A tyrosine sits on a loop just past a helix of the target, offering a binder both an aromatic ring and a polar hydroxyl. The target is a PepSY domain-containing protein from a Chloroflexota bacterium, and its partner here is a 93-residue minibinder that meets it with two helices and adjoining loops.

Target sequence: MLTVDEARNVAEVFLQDKYYNSKIHFLNNRLITRNNAQIYELHGAMNMRSHGVFDRFIIDKAANKYLFRIEIDAKEGYVVNYELT

Starting binder: NSAFAGLTREEILELLRELEEYRRENREQYQKRMERLRAMLQRAAPHPPPYKFGGYTPEELEARIEEFRRRFERNMRELERIREELLRRFAAQ

The two are predicted to dock like this:
Amino acid sequence: MLTVDEARNVAEVFLQDKYYNSKIHFLNNRLITRNNAQIYELHGAMNMRSHGVFDRFIIDKAANKYLFRIEIDAKEGYVVNYELT
Amino acid sequence: NSAFAGLTREEILELLRELEEYRRENREQYQKRMERLRAMLQRAAPHPPPYKFGGYTPEELEARIEEFRRRFERNMRELERIREELLRRFAAQ
């Protein structure tokens, strides 16, 4: 069984694999049961810096911000589902 | 490169400050991400094939670690080239 910290690790690696240079902030979590399986439901925020900030001449501190919900299997740690908004 | 043409001394100094901050943040984030990948590798590595942790085999985690290292090093070299150009333009004024 994963600890909540291990579930956060998996989630962060998953999101970074899809969104390079993302900065992940976890806000809350809960352990739920679905179809006799335990799942960590993780909520947080993801900030991505534009690569264009350093392409030419201007460092842009504005970042695209997304909220995420990601479900991690508590036994083996694979991603069951995720959503960005 | 003329991407920085027309900047005042004050604008160059501000960009250098922001570049320094971005470089520091990038390094901190890199270190944290590497720590997490290595922790996952430590969790997965003692198991016989074809074990996966978090959807990755040990071999896949090792490949991700190496790829992430290469991306980080490339980014840091690009930031250093930008810093050198800004310093050159500052000195020319």

Nothing here is measured; all structures and binding effects are computational predictions. Each round makes substitutions in the current lead, the best binder so far.

## Round 1

Do Q to K at position 29, R to H at position 43 and R to I at position 71 leave binding unchanged? No, predicted binding goes down, and the starting design stays.

Beforehand, binder Q29 hydrogen-bonds to the backbone of target S22, binder R43 forms a salt bridge with target E6, and binder R71 lies against target Y20. The variant cannot be placed reliably, so the responsible change is unknown.

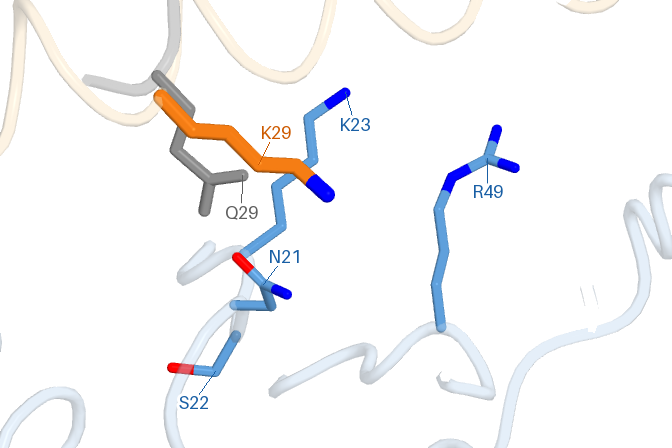
Q to K at position 29 is overlaid on the earlier pose, with the old side chain gray, the new one orange, and target N21, S22, K23 and R49 blue. In every panel, a dashed line is a polar contact in that particular model; the text counts only contacts that most of the models share.

## Round 2

What verdict would you give R to Q at position 71? Neutral; predicted binding is flat, and the substitution is not kept.

On helix 2, the shorter glutamine only grazes target Y20, where arginine rests against it. That contact appears to contribute little.

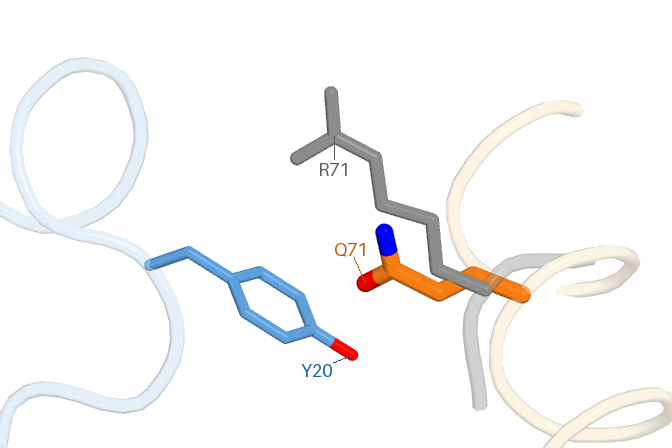
R to Q at position 71 is shown beside target Y20.

## Round 3

Would N to I at position 26 with Q to D at position 29 be a gain or a loss for binding? A predicted gain, and this becomes the current lead.

Neither residue at position 26 makes lasting contact. Further along helix 1, aspartate gives up the hydrogen bond to target S22 and just brushes target Q16. The binder shifts, bringing its L19 against target F57 and its Y22 against target V53 and R56, while its R33 loses a hydrogen bond to target Q16. The added packing may explain the gain, but neither substitution can be credited alone.

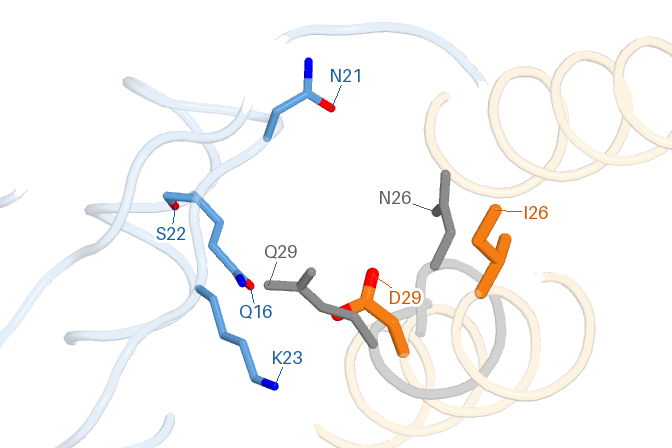
Q to D at position 29 and N to I at position 26 appear with target Q16, N21, S22 and K23.

## Round 4

Do A to P at position 3, M to S at position 40 and L to S at position 79 leave binding unchanged? No, predicted binding falls sharply, and all are discarded.

In the current lead, binder M40 covers target V10 and V13, binder L79 meets target V53, and binder A3 skims target I58. The variant has no dependable pose. Small, polar serines are plausibly poor cover for valines, though the proline may also matter.

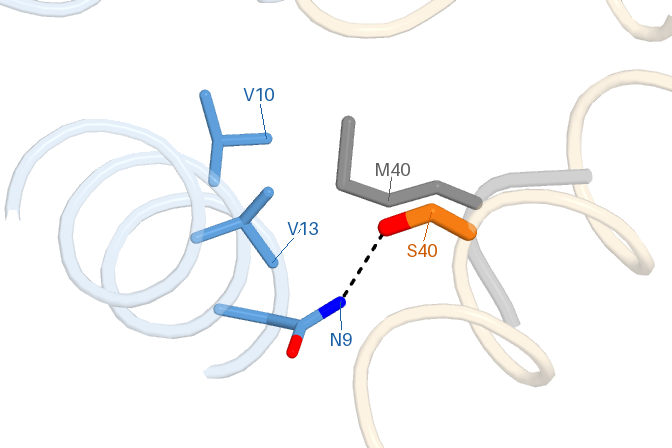
M to S at position 40 is shown with target N9, V10 and V13.

## Round 5

What verdict would you give L to F at position 37? Neutral; modelled binding is level, so leucine stays.

Both side chains reach from helix 1 to target V13, which seems to accept either hydrophobic shape. Binder R36 also gains contact with that valine, while some packing on target V53, R56 and F57 disappears.

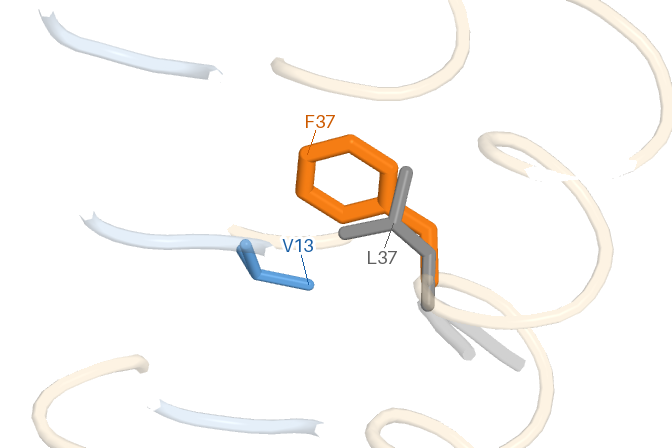
L to F at position 37 appears beside target V13.

## Round 6

Would R to P at position 33, R to Y at position 43 and F to Y at position 53 be a gain or a loss? A large predicted loss, and none is kept.

Beforehand, binder R33 lies against target Q16 and Y20 and hydrogen-bonds to the latter's backbone. Binder R43 pairs with target E6, and binder F53 covers target L2 and V10. No trustworthy complex emerges afterward. Proline could disrupt helix 1, but its effect is not isolated.

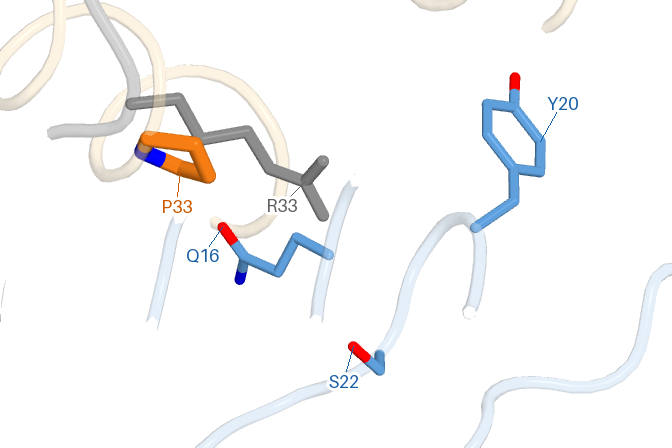
R to P at position 33 is shown with target Q16, Y20 and S22.

## Round 7

Do R to A at position 24, R to A at position 81 and I to L at position 82 leave binding unchanged? No, predicted binding goes up, and all three carry forward.

Neither arginine holds a steady contact. On helix 2, isoleucine meets only target F54, whereas leucine also reaches target V53. Its different branching may suit this hydrophobic patch, although other contacts come and go and the alanines could contribute.

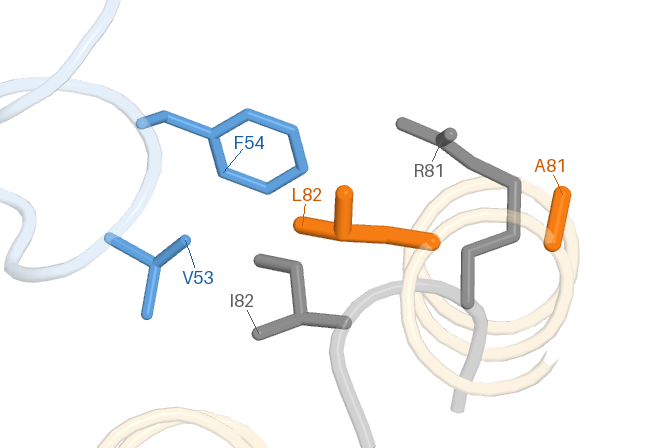
I to L at position 82 and R to A at position 81 appear with target V53 and F54.

## Round 8

What verdict would you give F to I at position 53? Strongly unfavorable; predicted binding drops steeply, so phenylalanine stays.

The ring extends from a binder loop onto target L2 and V10. Isoleucine only brushes target V10, E76 and G77, and the backbone hydrogen bond from binder G54 moves from target E76 to G77. The broad ring probably fills a space that the smaller, branched side chain cannot, helping to seat the loop.

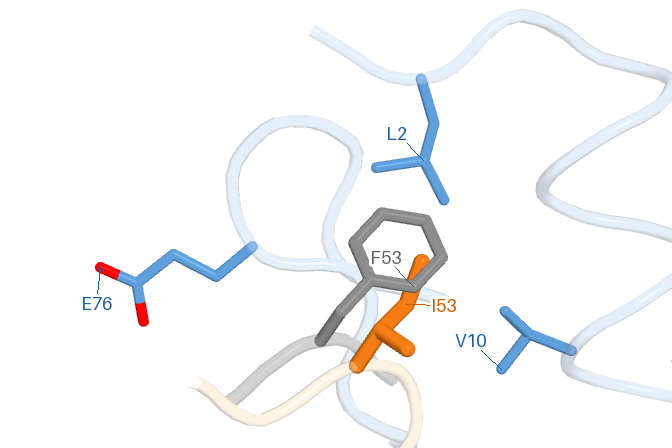
F to I at position 53 is shown with target L2, V10 and E76.

## Round 9

Would R to K at position 36 be a gain or a loss? Neither one, by prediction, and arginine remains.

Lysine on helix 1 still lies against target N9 and E12, but loses the salt bridge to target E12, a backbone hydrogen bond with target N9 and contact with target V13. New contacts, including a salt bridge from binder E25 to target K23, may compensate.

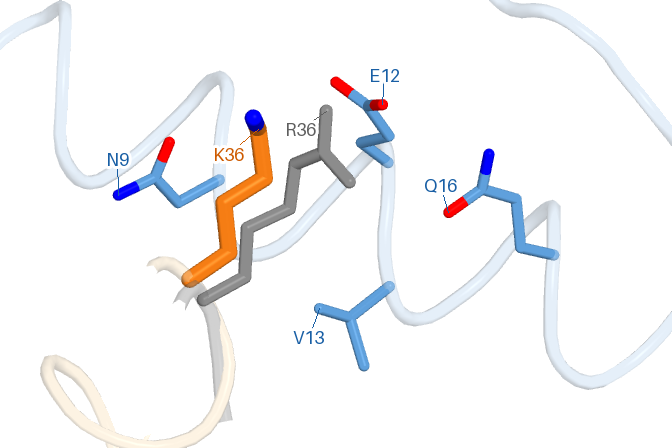
R to K at position 36 appears with target N9, E12, V13 and Q16.

## Round 10

Does R to N at position 64 leave binding unchanged? Yes, computed binding is about the same, and the current lead stands.

Arginine on helix 2 forms a salt bridge with target D17, which asparagine hardly reaches. Either the charge pair is worth little, or a new hydrogen bond from binder R33 to the backbone of target S22 offsets its loss.

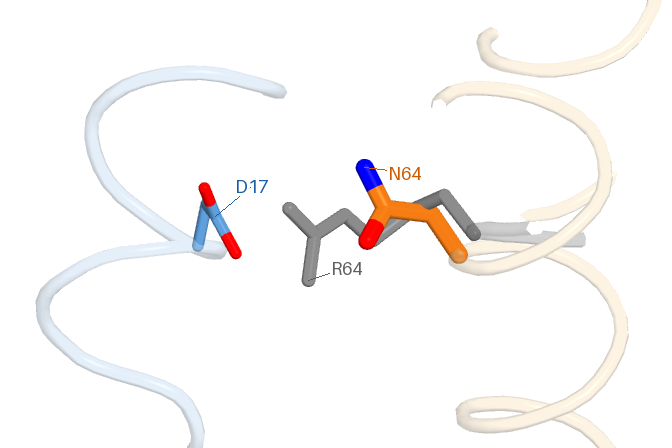
R to N at position 64 is shown beside target D17.

## Round 11

What verdict would you give R to K at position 64? Favorable; predicted binding rises, and lysine joins the current lead.

Lysine keeps the salt bridge to target D17 and also packs against that residue. The closer fit may help, as may new contacts from binder F4, E18 and Y22 to target I58, F57 and V53, respectively.

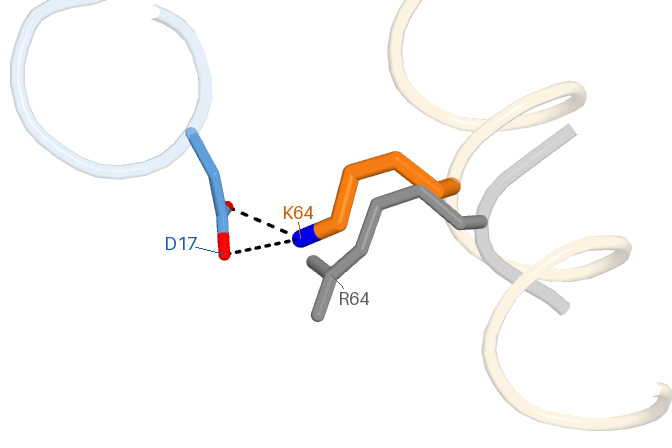
R to K at position 64 appears beside target D17.

## Round 12

Would Y to L at position 22 with L to I at position 37 be a gain or a loss? Neither one in the predictions, and the pair is set aside.

Binder Y22 spans target V53, R56 and F57, while leucine reaches only the last. Isoleucine at position 37 preserves contact with target V13. The contacts do not explain why the reduced coverage costs so little.

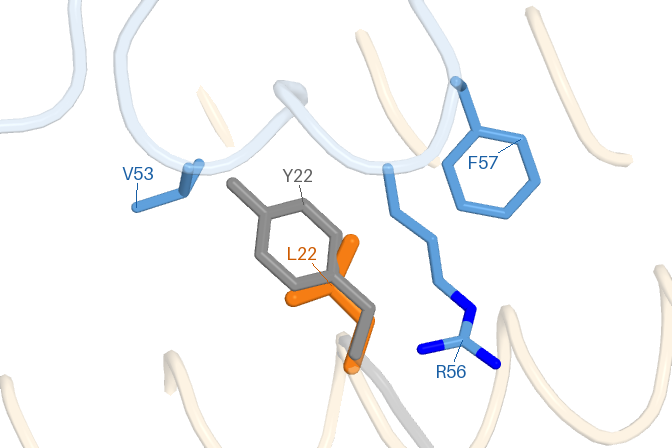
Y to L at position 22 is shown with target V53, R56 and F57.

## Round 13

Do F to Y at position 4, A to Y at position 39 and L to K at position 82 leave binding unchanged? No, modelled binding goes down, and none carries forward.

Binder L82 touches target F54, F57 and I58; lysine retains only the first. Binder position 4 switches from target I58 to F54, and position 39 goes from grazing target N9 to packing and hydrogen-bonding with target E6. Helix 1 also loses packing on target F57. Placing a charge in this hydrophobic patch is a plausible cause, though untested alone.

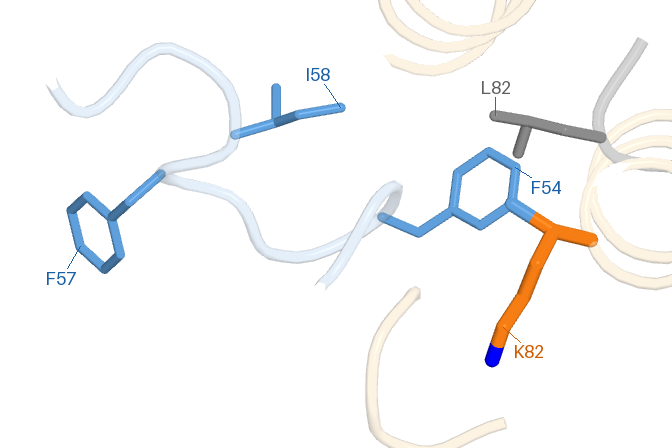
L to K at position 82 appears with target F54, F57 and I58.

## Round 14

What verdict would you give K to L at position 64? Favorable; predicted binding goes up, making this the current lead.

Leucine gives up the salt bridge but stays against target D17, and binder R36 gains a hydrogen bond to target Q16. With asparagine matching arginine, and lysine and leucine doing better, packing here seems to matter more than charge. Exposed salt bridges often yield little because both partners must shed water.

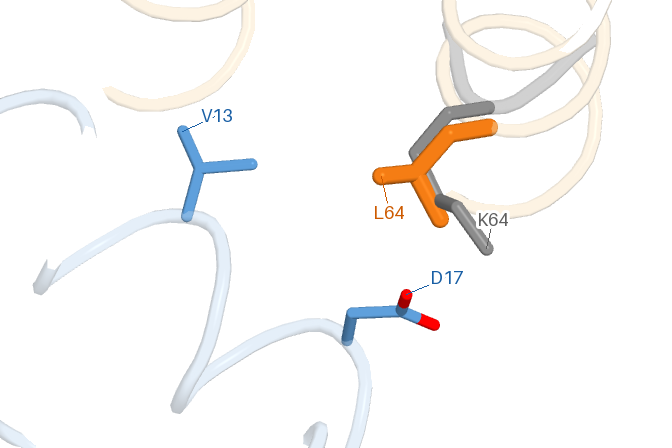
K to L at position 64 is shown with target V13 and D17.

## Round 15

Would L to F at position 79 be a gain or a loss? Neither one is predicted, so leucine stays.

Leucine on helix 2 sits against target V53, which the bulkier ring only skims. New contacts elsewhere, with target R49, F57 and I58, may balance the looser fit.

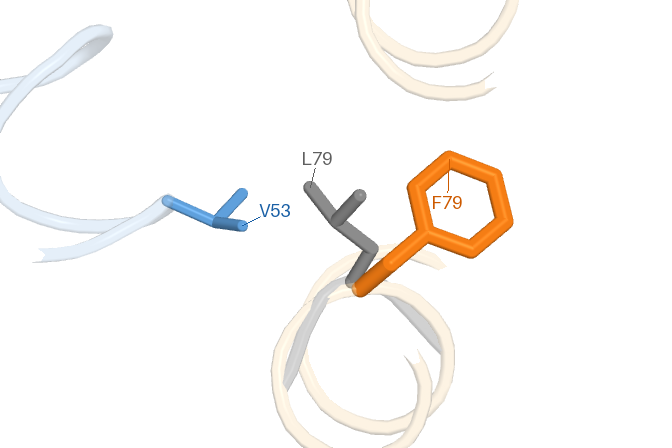
L to F at position 79 appears beside target V53.

## Round 16

Do L to M at position 19, F to A at position 53 and R to N at position 71 leave binding unchanged? No, predicted binding falls a long way, and the current lead holds.

The original side chains meet target V53, L2 and Y20, respectively, and the variant's placement is too uncertain to read. Removing binder F53 is the likeliest cause, given round 8, but the other substitutions may add to the loss.

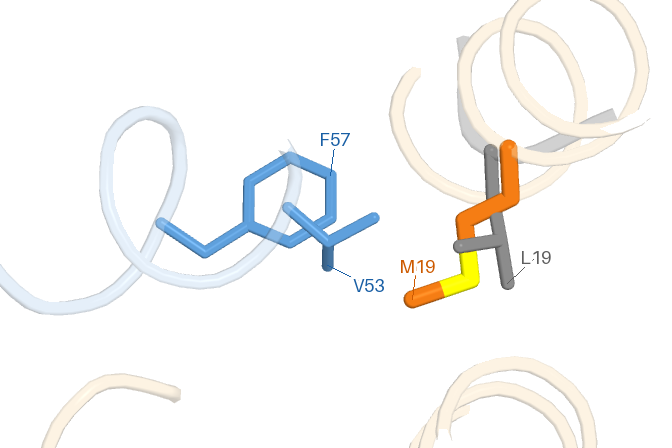
L to M at position 19 is overlaid on the earlier pose with target V53 and F57.

## Round 17

What verdict would you give E to R at position 18 with E to L at position 78? Neutral; computed binding is flat, and neither is adopted.

Position 18 on helix 1 makes only glancing contact with target F57, whichever charge it carries. Leucine at position 78 loses glutamate's hydrogen bond to target H51 and finds no lasting replacement, suggesting that this bond is dispensable.

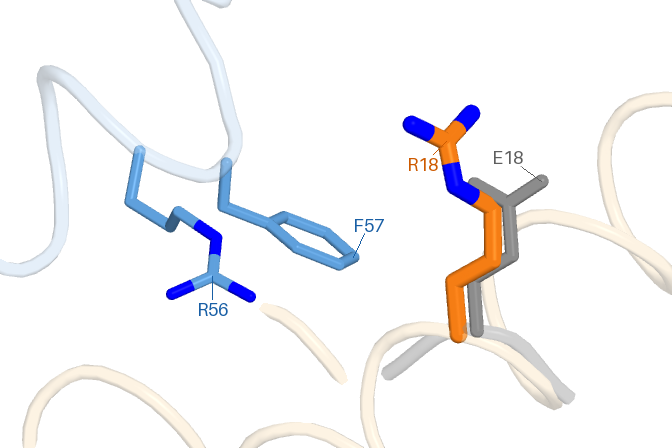
E to R at position 18 is shown with target R56 and F57.

## Round 18

Would L to A at position 37, R to M at position 43 and F to Y at position 68 be a gain or a loss? A large predicted loss, and all are dropped.

Alanine scarcely reaches target V13, which leucine covers, and methionine cannot keep the salt bridge to target E6. Binder F68 spans target Q16, D17 and Y20, while tyrosine retains only the last. Binder L64 also leaves target D17. Thinner contact along this target helix probably explains the result, with no single substitution isolated.

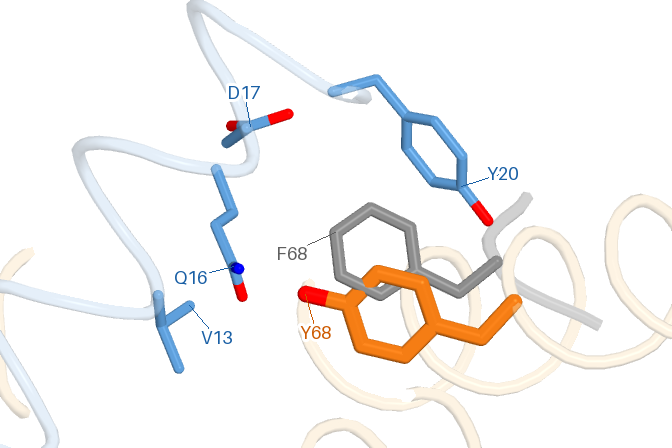
F to Y at position 68 appears with target V13, Q16, D17 and Y20.

## Round 19

Do F to N at position 68 and R to Q at position 71 leave binding unchanged? No, predicted binding goes down, and the pair is not kept.

Asparagine loses the ring's contacts with target Q16 and D17 and only grazes target Y20. Glutamine, like arginine, rests on that tyrosine. Because the same glutamine substitution is neutral in round 2, albeit in an earlier design, losing binder F68 is the likelier cause.

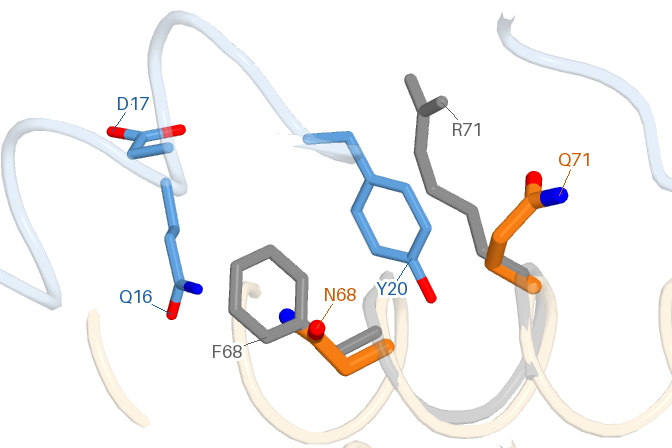
F to N at position 68 and R to Q at position 71 are shown with target Q16, D17 and Y20.

## What the target wants

The best design comes from round 14: NSAFAGLTREEILELLRELEEYRAEIREDYQKRMERLRAMLQRAAPHPPPYKFGGYTPEELEALIEEFRRRFERNMRELEALREELLRRFAAQ

It carries A24, I26, D29, L64, A81 and L82. Its modelled interface is confident, and it is predicted to bind far better than the start.

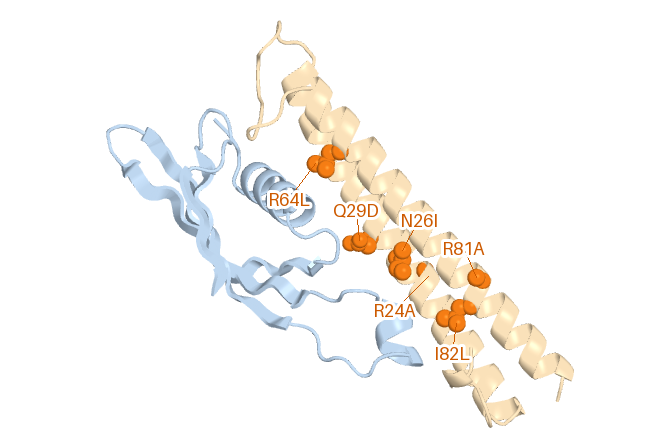
The whole final complex shows the target in pale blue and the binder in pale orange, with side chains that differ from the start as orange spheres.

The predictions favor hydrophobic cover over two regions. In one, binder F53 meets target L2, while binder L37 and M40 cover the area of target V10 and V13; position 37 also tolerates phenylalanine or isoleucine. In the other, binder L15, L19, Y22, L79 and L82 gather around target V53 and F57.

Around target D17 and Y20, the predictions favor close packing, from leucine at binder position 64 and probably phenylalanine at 68. Binder R33, R36 and R43 supply polar contacts to the target's Y20 backbone, E12 and E6, respectively, though lysine serves about as well at 36 and the other two are never changed alone.

The clearest thing to avoid is trading the ring at binder position 53 for a smaller side chain. Less certainly, since the evidence comes from combined substitutions, the predictions also disfavor small residues at binder positions 37, 40, 68 and 79, proline at 33, loss of arginine at 43, and lysine at 82.